# Shaping a Minibinder to the Loops of a Bacterial Cyclase Family Protein

An exposed proline, the last residue in a Pro-Val-Tyr-Pro stretch, marks the binding site on this bacterial cyclase family protein. The surrounding loops are rich in glutamate.

Target sequence: MKIIDLSQELYDQMPVYPGDPEVIIKEIHTLDKEGWNLRSMAFTTHIGTHVNVPYHMVKGGKKLDKFALDNFFGKAELYKEGMKFYRNKGVIFSSCNIDKKIANDLIKFPPKFIGLSEKFEFDITLEKLLLEKGIISFENLTNADILPSEFTYYGVPLNIKESDGSPVRAFAIV

Starting binder, 79 residues in three helices: GLTVDELYEKAGELYVARRALRAELEDLQARGASKEAIKAVEDAITEVQRQELKTHKALKRAGAENVDQVIKDLYRALS

Predicted starting complex, target first:
Amino acid sequence: MKIIDLSQELYDQMPVYPGDPEVIIKEIHTLDKEGWNLRSMAFTTHIGTHVNVPYHMVKGGKKLDKFALDNFFGKAELYKEGMKFYRNKGVIFSSCNIDKKIANDLIKFPPKFIGLSEKFEFDITLEKLLLEKGIISFENLTNADILPSEFTYYGVPLNIKESDGSPVRAFAIV
Amino acid sequence: GLTVDELYEKAGELYVARRALRAELEDLQARGASKEAIKAVEDAITEVQRQELKTHKALKRAGAENVDQVIKDLYRALS
């Protein structure tokens, strides 16, 4: 079994989307004082490698905890120009932004999920359109450029009640 | 375009600027500064965050290795 970790490291003061609060990660207990190591964390649901669900941008949109777990993993393909999309497979974009033409194709032929490399970012208008269609998206995937054409993807979120998204530990089995 | 080394230098400068602006914001809030003064600093922080994210993505698009680790180490050194 070969695993490709697609996840950014989460760390204190890491870069965030403009206007968002800081990521704060502090060591609050140590072995020397309390007898165990413990950290506190303060961050939003959309830091680092994370998943977006419709509630993130769509009024009345489906919330994170309403998706069955099998929505967050499955067979996936690396995007190549002109490829066809299938509803039972995810698609990972490693080498380009998702432009209007691609977004229209995704809306017409919705895949199981989409993912976007950390090298790129969603156009806000197009992201909203995809979420309105119910297409969940994974964002800030690292190492996506070394993915083969086909793989099994995993990006299981924290079980956050009524959430708009969550950080994930994203990885591929190849 | 900027070189990988120039992009890392810019990332460090942006981090230092963001931390200084955050400290200024905390001081203004503690002193009960006007809404206008607070908003000006908040807007400046937002713009630095925008440039910071753009710089990190440029590093990754340039094919630089281990960008997140290098940035983490850089920020620790500048703290």

All structures and binding changes described here are computational predictions, not experimental observations. Each variant is built from and compared with the working design, the best so far, and only improvements are carried forward.

## 1. D68K

Binder Asp68, on helix 3, lies near the similarly charged target Glu118. D68K is expected to lower affinity. The lysine rests against target Glu9 and removes the apparent repulsion, so the contacts do not explain the loss.

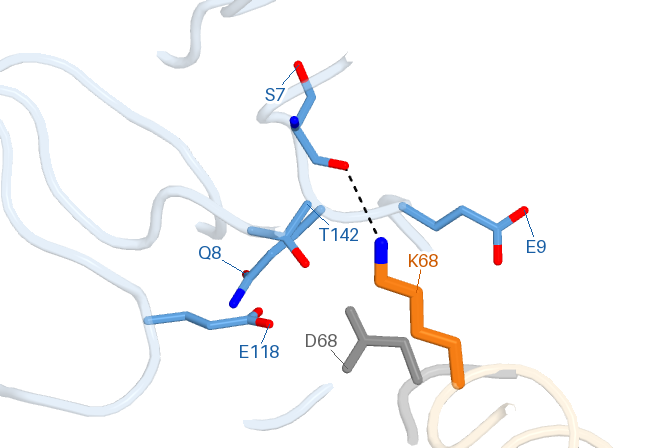
D68K (old side chain gray, new orange) near target Glu9, Glu118 and Thr142 (blue). Dashes in these pictures mark polar contacts in a single prediction; the description keeps to bonds found in a majority of the models.

## 2. R22H

Binder Arg22, on helix 1, forms a salt bridge with target Glu22. With R22H, predicted affinity holds. Histidine still touches the glutamate without pairing charges, which suggests the bridge is dispensable.

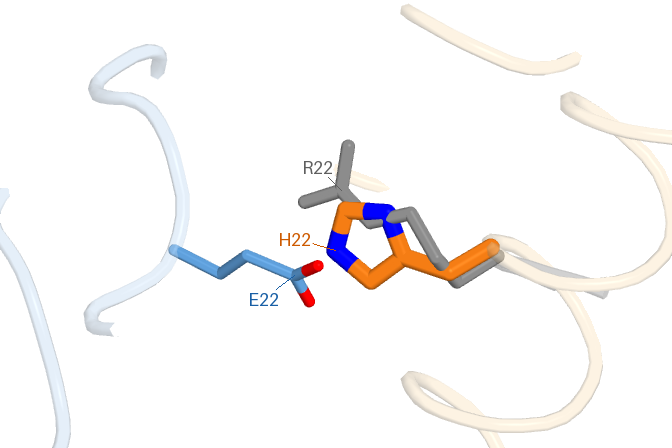
R22H beside target Glu22.

## 3. E52M

Binder Glu52, on helix 2, grazes target Pro15. Computed affinity after E52M is essentially unchanged. Methionine only brushes target Gln13 and Pro15, probably burying little nonpolar surface.

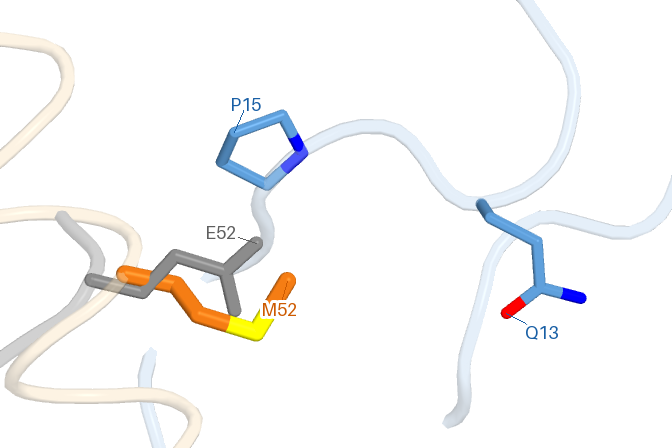
E52M beside target Gln13 and Pro15.

## 4. R22A and D68P

These substitutions replace the arginine paired with target Glu22 and the aspartate near target Glu118. The model finds the interface about as strong. Alanine makes no steady contact, while proline lies against target Glu9 and Tyr11. Binder Lys57 gains a salt bridge to target Glu121, but backbone hydrogen bonds are lost, so the changes may cancel.

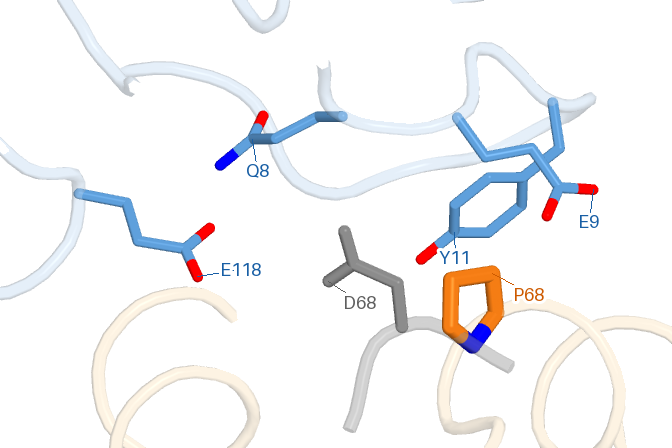
D68P near target Glu9, Tyr11 and Glu118.

## 5. R18L and K60L

Binder Arg18, on helix 1, hydrogen-bonds to target Gln13, and binder Lys60, on helix 2, pairs with target Glu118. R18L with K60L likely brings no change in predicted binding. Binder Leu18 loses contact, while Leu60 stays against the glutamate. New contacts from binder Asp68 to target Glu9 and Tyr11 may compensate.

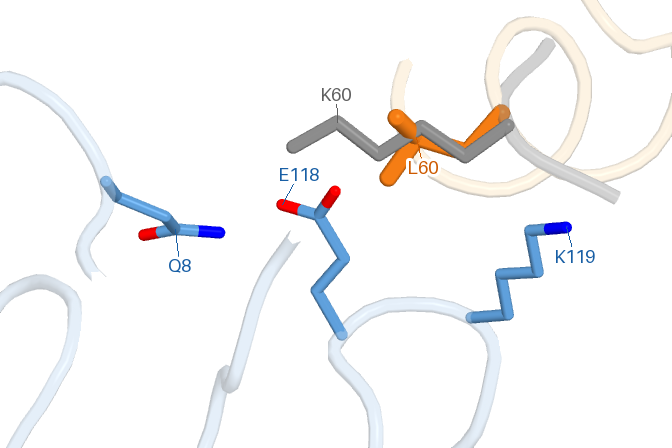
K60L near target Glu118 and Lys119.

## 6. K60R

K60R alone replaces the lysine bridging to target Glu118 and is expected to leave affinity intact. Arginine keeps both the contact and the salt bridge, apparently doing the same job.

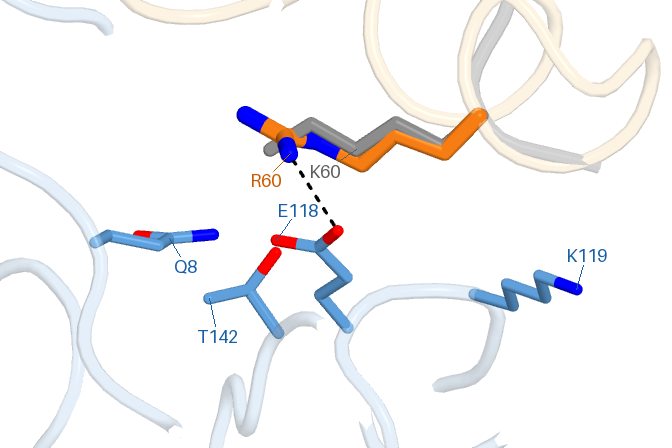
K60R near target Glu118, Lys119 and Thr142.

## 7. R18M and Q69A

Binder Arg18 bonds to target Gln13, and binder Gln69, on helix 3, skims target Glu9. When R18M and Q69A enter together, modelled affinity holds. Methionine loses the hydrogen bonds, alanine remains peripheral, and binder Tyr75 meets target Tyr11. The arginine again appears replaceable.

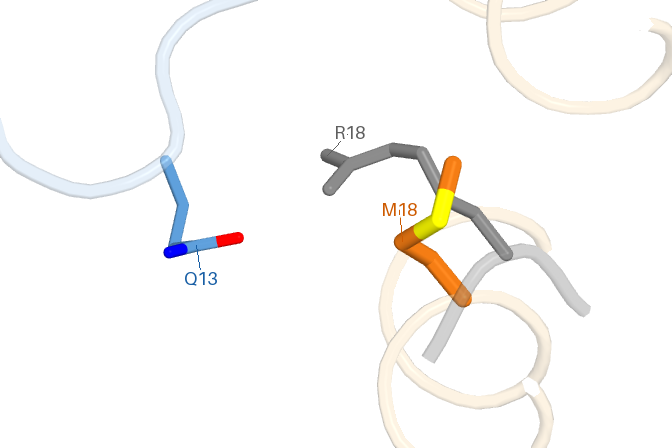
R18M beside target Gln13.

## 8. L53F

Binder Leu53, on helix 2, sits loosely over target Pro15, Val16, Tyr17 and Pro18. Predicted affinity after L53F is about the same. Phenylalanine settles against target Tyr17 and Pro18, while binder Lys57 trades contact with target Glu121 for a hydrogen bond to target Asn140. Covering only part of the loop may add too little.

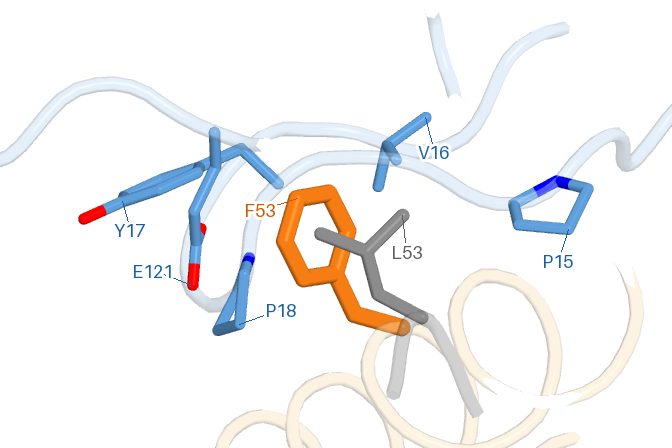
L53F against target Pro15 through Pro18.

## 9. L53W

L53W replaces the same loosely fitting leucine. The model predicts a stronger interface, and this variant becomes the working design. Tryptophan spans target Pro15 through Pro18 and hydrogen-bonds to target Glu121, while binder Lys57 reaches target Asn140. The indole probably suits this site because it offers both a broad face for the proline rings and an NH donor, which phenylalanine lacks.

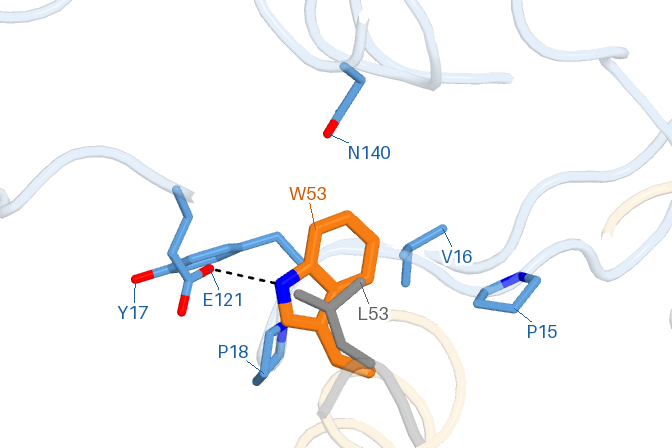
L53W with target Pro15 through Pro18, Glu121 and Asn140.

## 10. R19K

In the working design, binder Arg19 on helix 1 only brushes target Gln13. The prediction for R19K is no real change. Lysine makes the same marginal contact and preserves the charge.

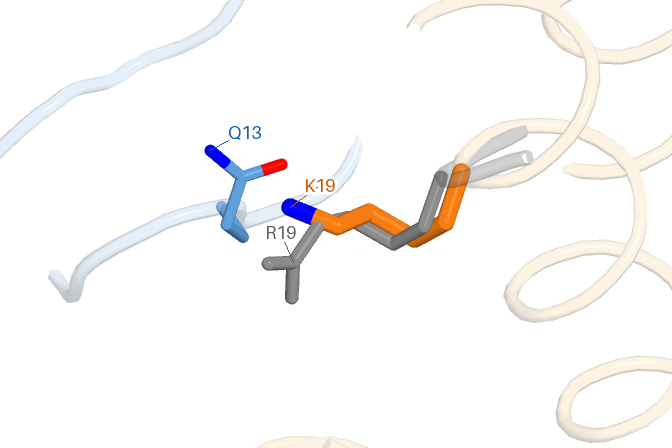
R19K beside target Gln13.

## 11. D68R

Binder Asp68 now hydrogen-bonds to the backbone of target Glu9. D68R is expected to lower affinity sharply. Arginine forms a salt bridge with that glutamate and touches target Tyr11, but the backbone bond disappears, and binder Ile71 and Tyr75 lose their respective contacts with target Tyr11 and Gln13. Together with D68K, this suggests that long positive side chains fit poorly here, despite the acidic surroundings.

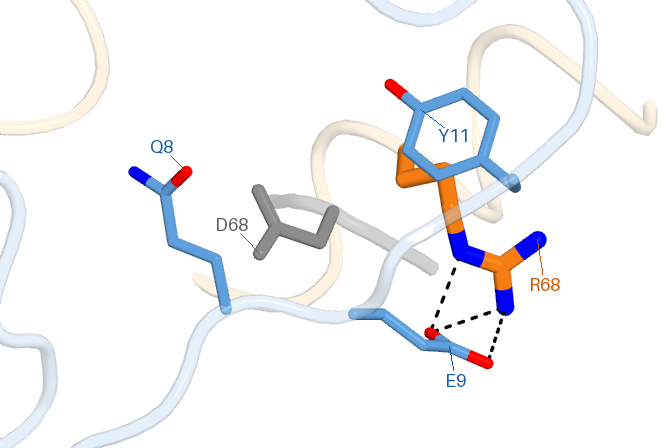
D68R near target Gln8, Glu9 and Tyr11.

## 12. T46I

Binder Thr46, on helix 2, rests against target Pro18 and Gly19. With T46I, computed affinity holds. Isoleucine keeps both contacts, perhaps because it shares threonine's branched shape.

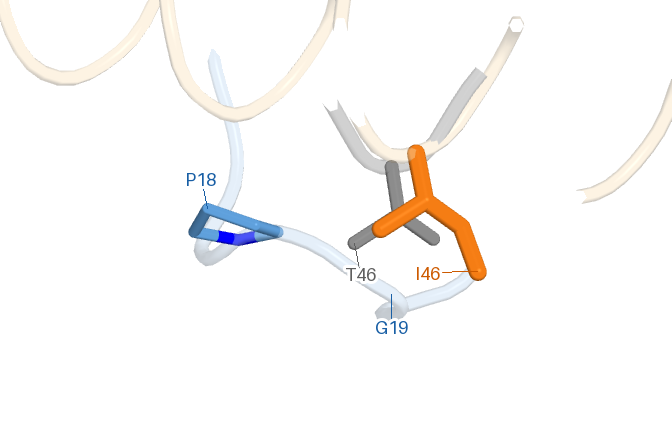
T46I beside target Pro18 and Gly19.

## 13. W53M and H56Q

Binder Trp53 covers the target's proline loop, and His56, one helical turn along, contacts target Pro15. Predicted affinity after W53M and H56Q is reduced. Methionine retains only target Tyr17 and Pro18, while glutamine just grazes target Tyr11 and Pro15. Poorer coverage of the loop is a plausible cause, though neither substitution can be blamed alone.

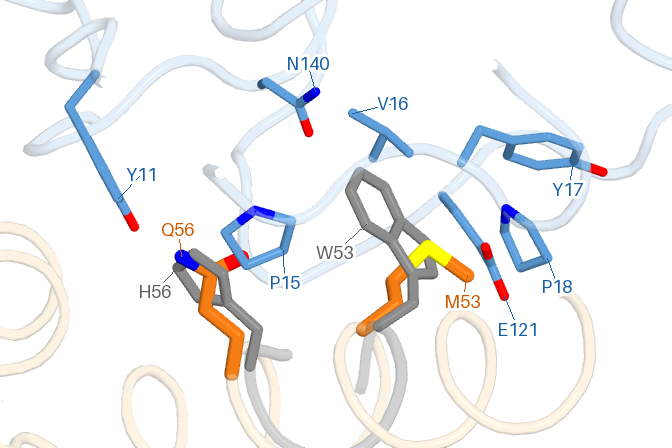
W53M and H56Q near target Tyr11, Pro15 through Pro18 and Glu121.

## 14. W53M and K60F

Here W53M removes the loop-covering tryptophan while K60F removes the lysine paired with target Glu118. The model leaves interface strength about the same. Methionine contacts only target Pro18, phenylalanine lies along target Glu118 and Lys119, and binder Asp68 gains a hydrogen bond to target Thr142. These latter interactions may offset the missing indole.

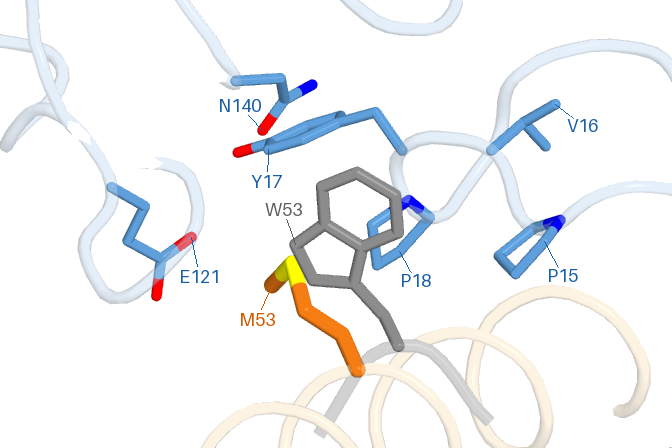
W53M near target Pro15 through Pro18 and Glu121.

## 15. Y15T and R19S

On helix 1, binder Tyr15 leans on target Gln13, which binder Arg19 touches lightly. For Y15T with R19S, the prediction is worse binding. Neither shorter residue keeps steady contact, and binder Arg18 loses its bond to the glutamine's backbone. The helix probably needs reach here, although the two effects are not separated.

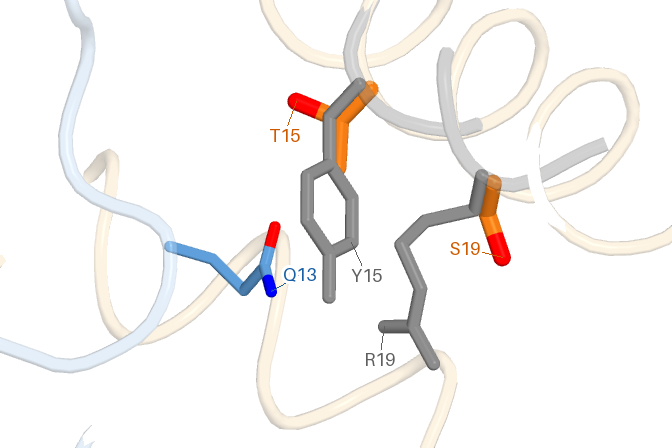
Y15T and R19S beside target Gln13.

## 16. A17E and K72S

Binder Ala17, on helix 1, has no steady target contact, while Lys72, on helix 3, pairs with target Glu9 and touches target Tyr11. A17E with K72S is expected to raise affinity, and both join the working design.

The new glutamate stays off the interface, and serine keeps only the tyrosine contact. Binder Arg19 now bonds to target Gln13 and Glu22, while binder Asp68 lies against target Glu9, clear of target Glu118. The gain may reflect a subtle reseating, attributable to neither substitution alone.

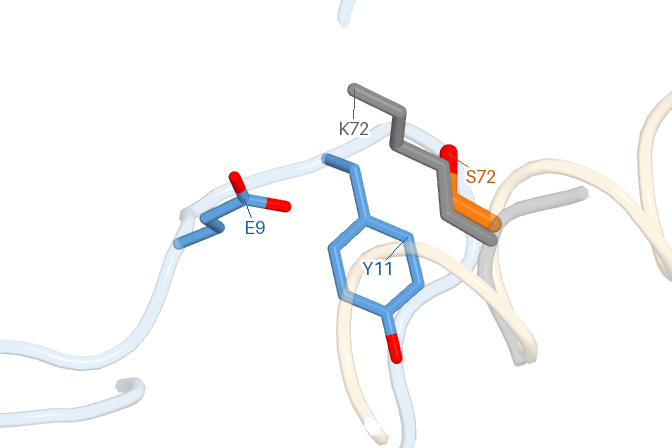
K72S near target Glu9 and Tyr11.

## 17. A11M

Binder Ala11, on helix 1, makes no lasting contact with the target. With A11M, predicted affinity rises, and the substitution is kept. Methionine just reaches target Pro15, against which binder Glu52 now settles. Binder Asp68 shifts its hydrogen bond from target Glu9 to Tyr11 and again approaches target Glu118. Tighter packing around the proline may help, but the contacts offer no clear explanation.

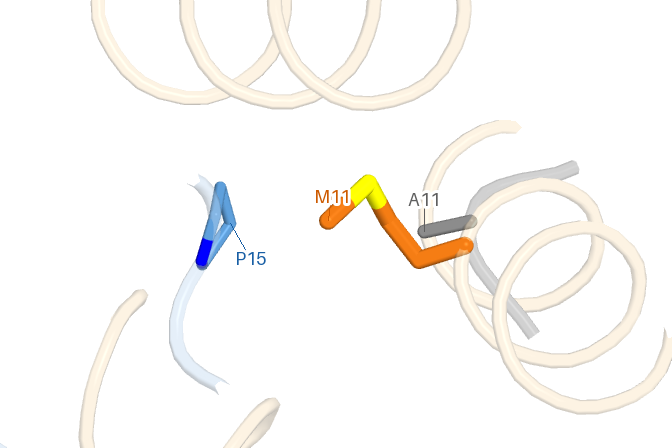
A11M beside target Pro15.

## What this target wants from a binder

The best design overall carries A11M, A17E, L53W and K72S. It is predicted to bind far better than the start, with a confidently modelled interface.

Final sequence: GLTVDELYEKMGELYVERRALRAELEDLQARGASKEAIKAVEDAITEVQRQEWKTHKALKRAGAENVDQVISDLYRALS

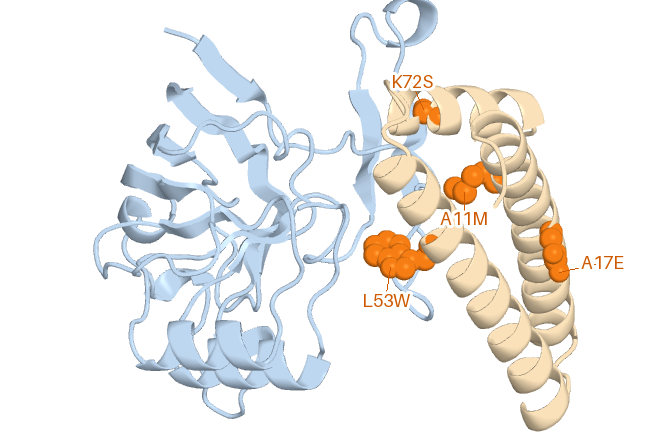
The final complex, with the target pale blue, the binder pale orange and substituted side chains as orange spheres.

The predictions favor broad coverage of target Pro15 through Pro18. Tryptophan at binder position 53 supplies this along with a hydrogen bond to target Glu121, whereas phenylalanine gives no gain over leucine. Binder His56 and Met11 flank the loop. Binder Gln49 and Lys57 hydrogen-bond to the target backbone, though their importance is untested.

On helix 1, the predictions favor keeping long side chains, Tyr15 and Arg19, facing target Gln13. On helix 3, they favor serine at 72 when accompanied by binder Glu17, and accept aspartate at 68, or proline alongside R22A. Binder positions 18, 22, 46, 52 and 60 tolerate the substitutions tried.

The changes to avoid are lysine or arginine at binder position 68, shortening 15 and 19 together, and removing the rings at both 53 and 56. Even on this acidic surface, the predictions favor close fit over added positive charge.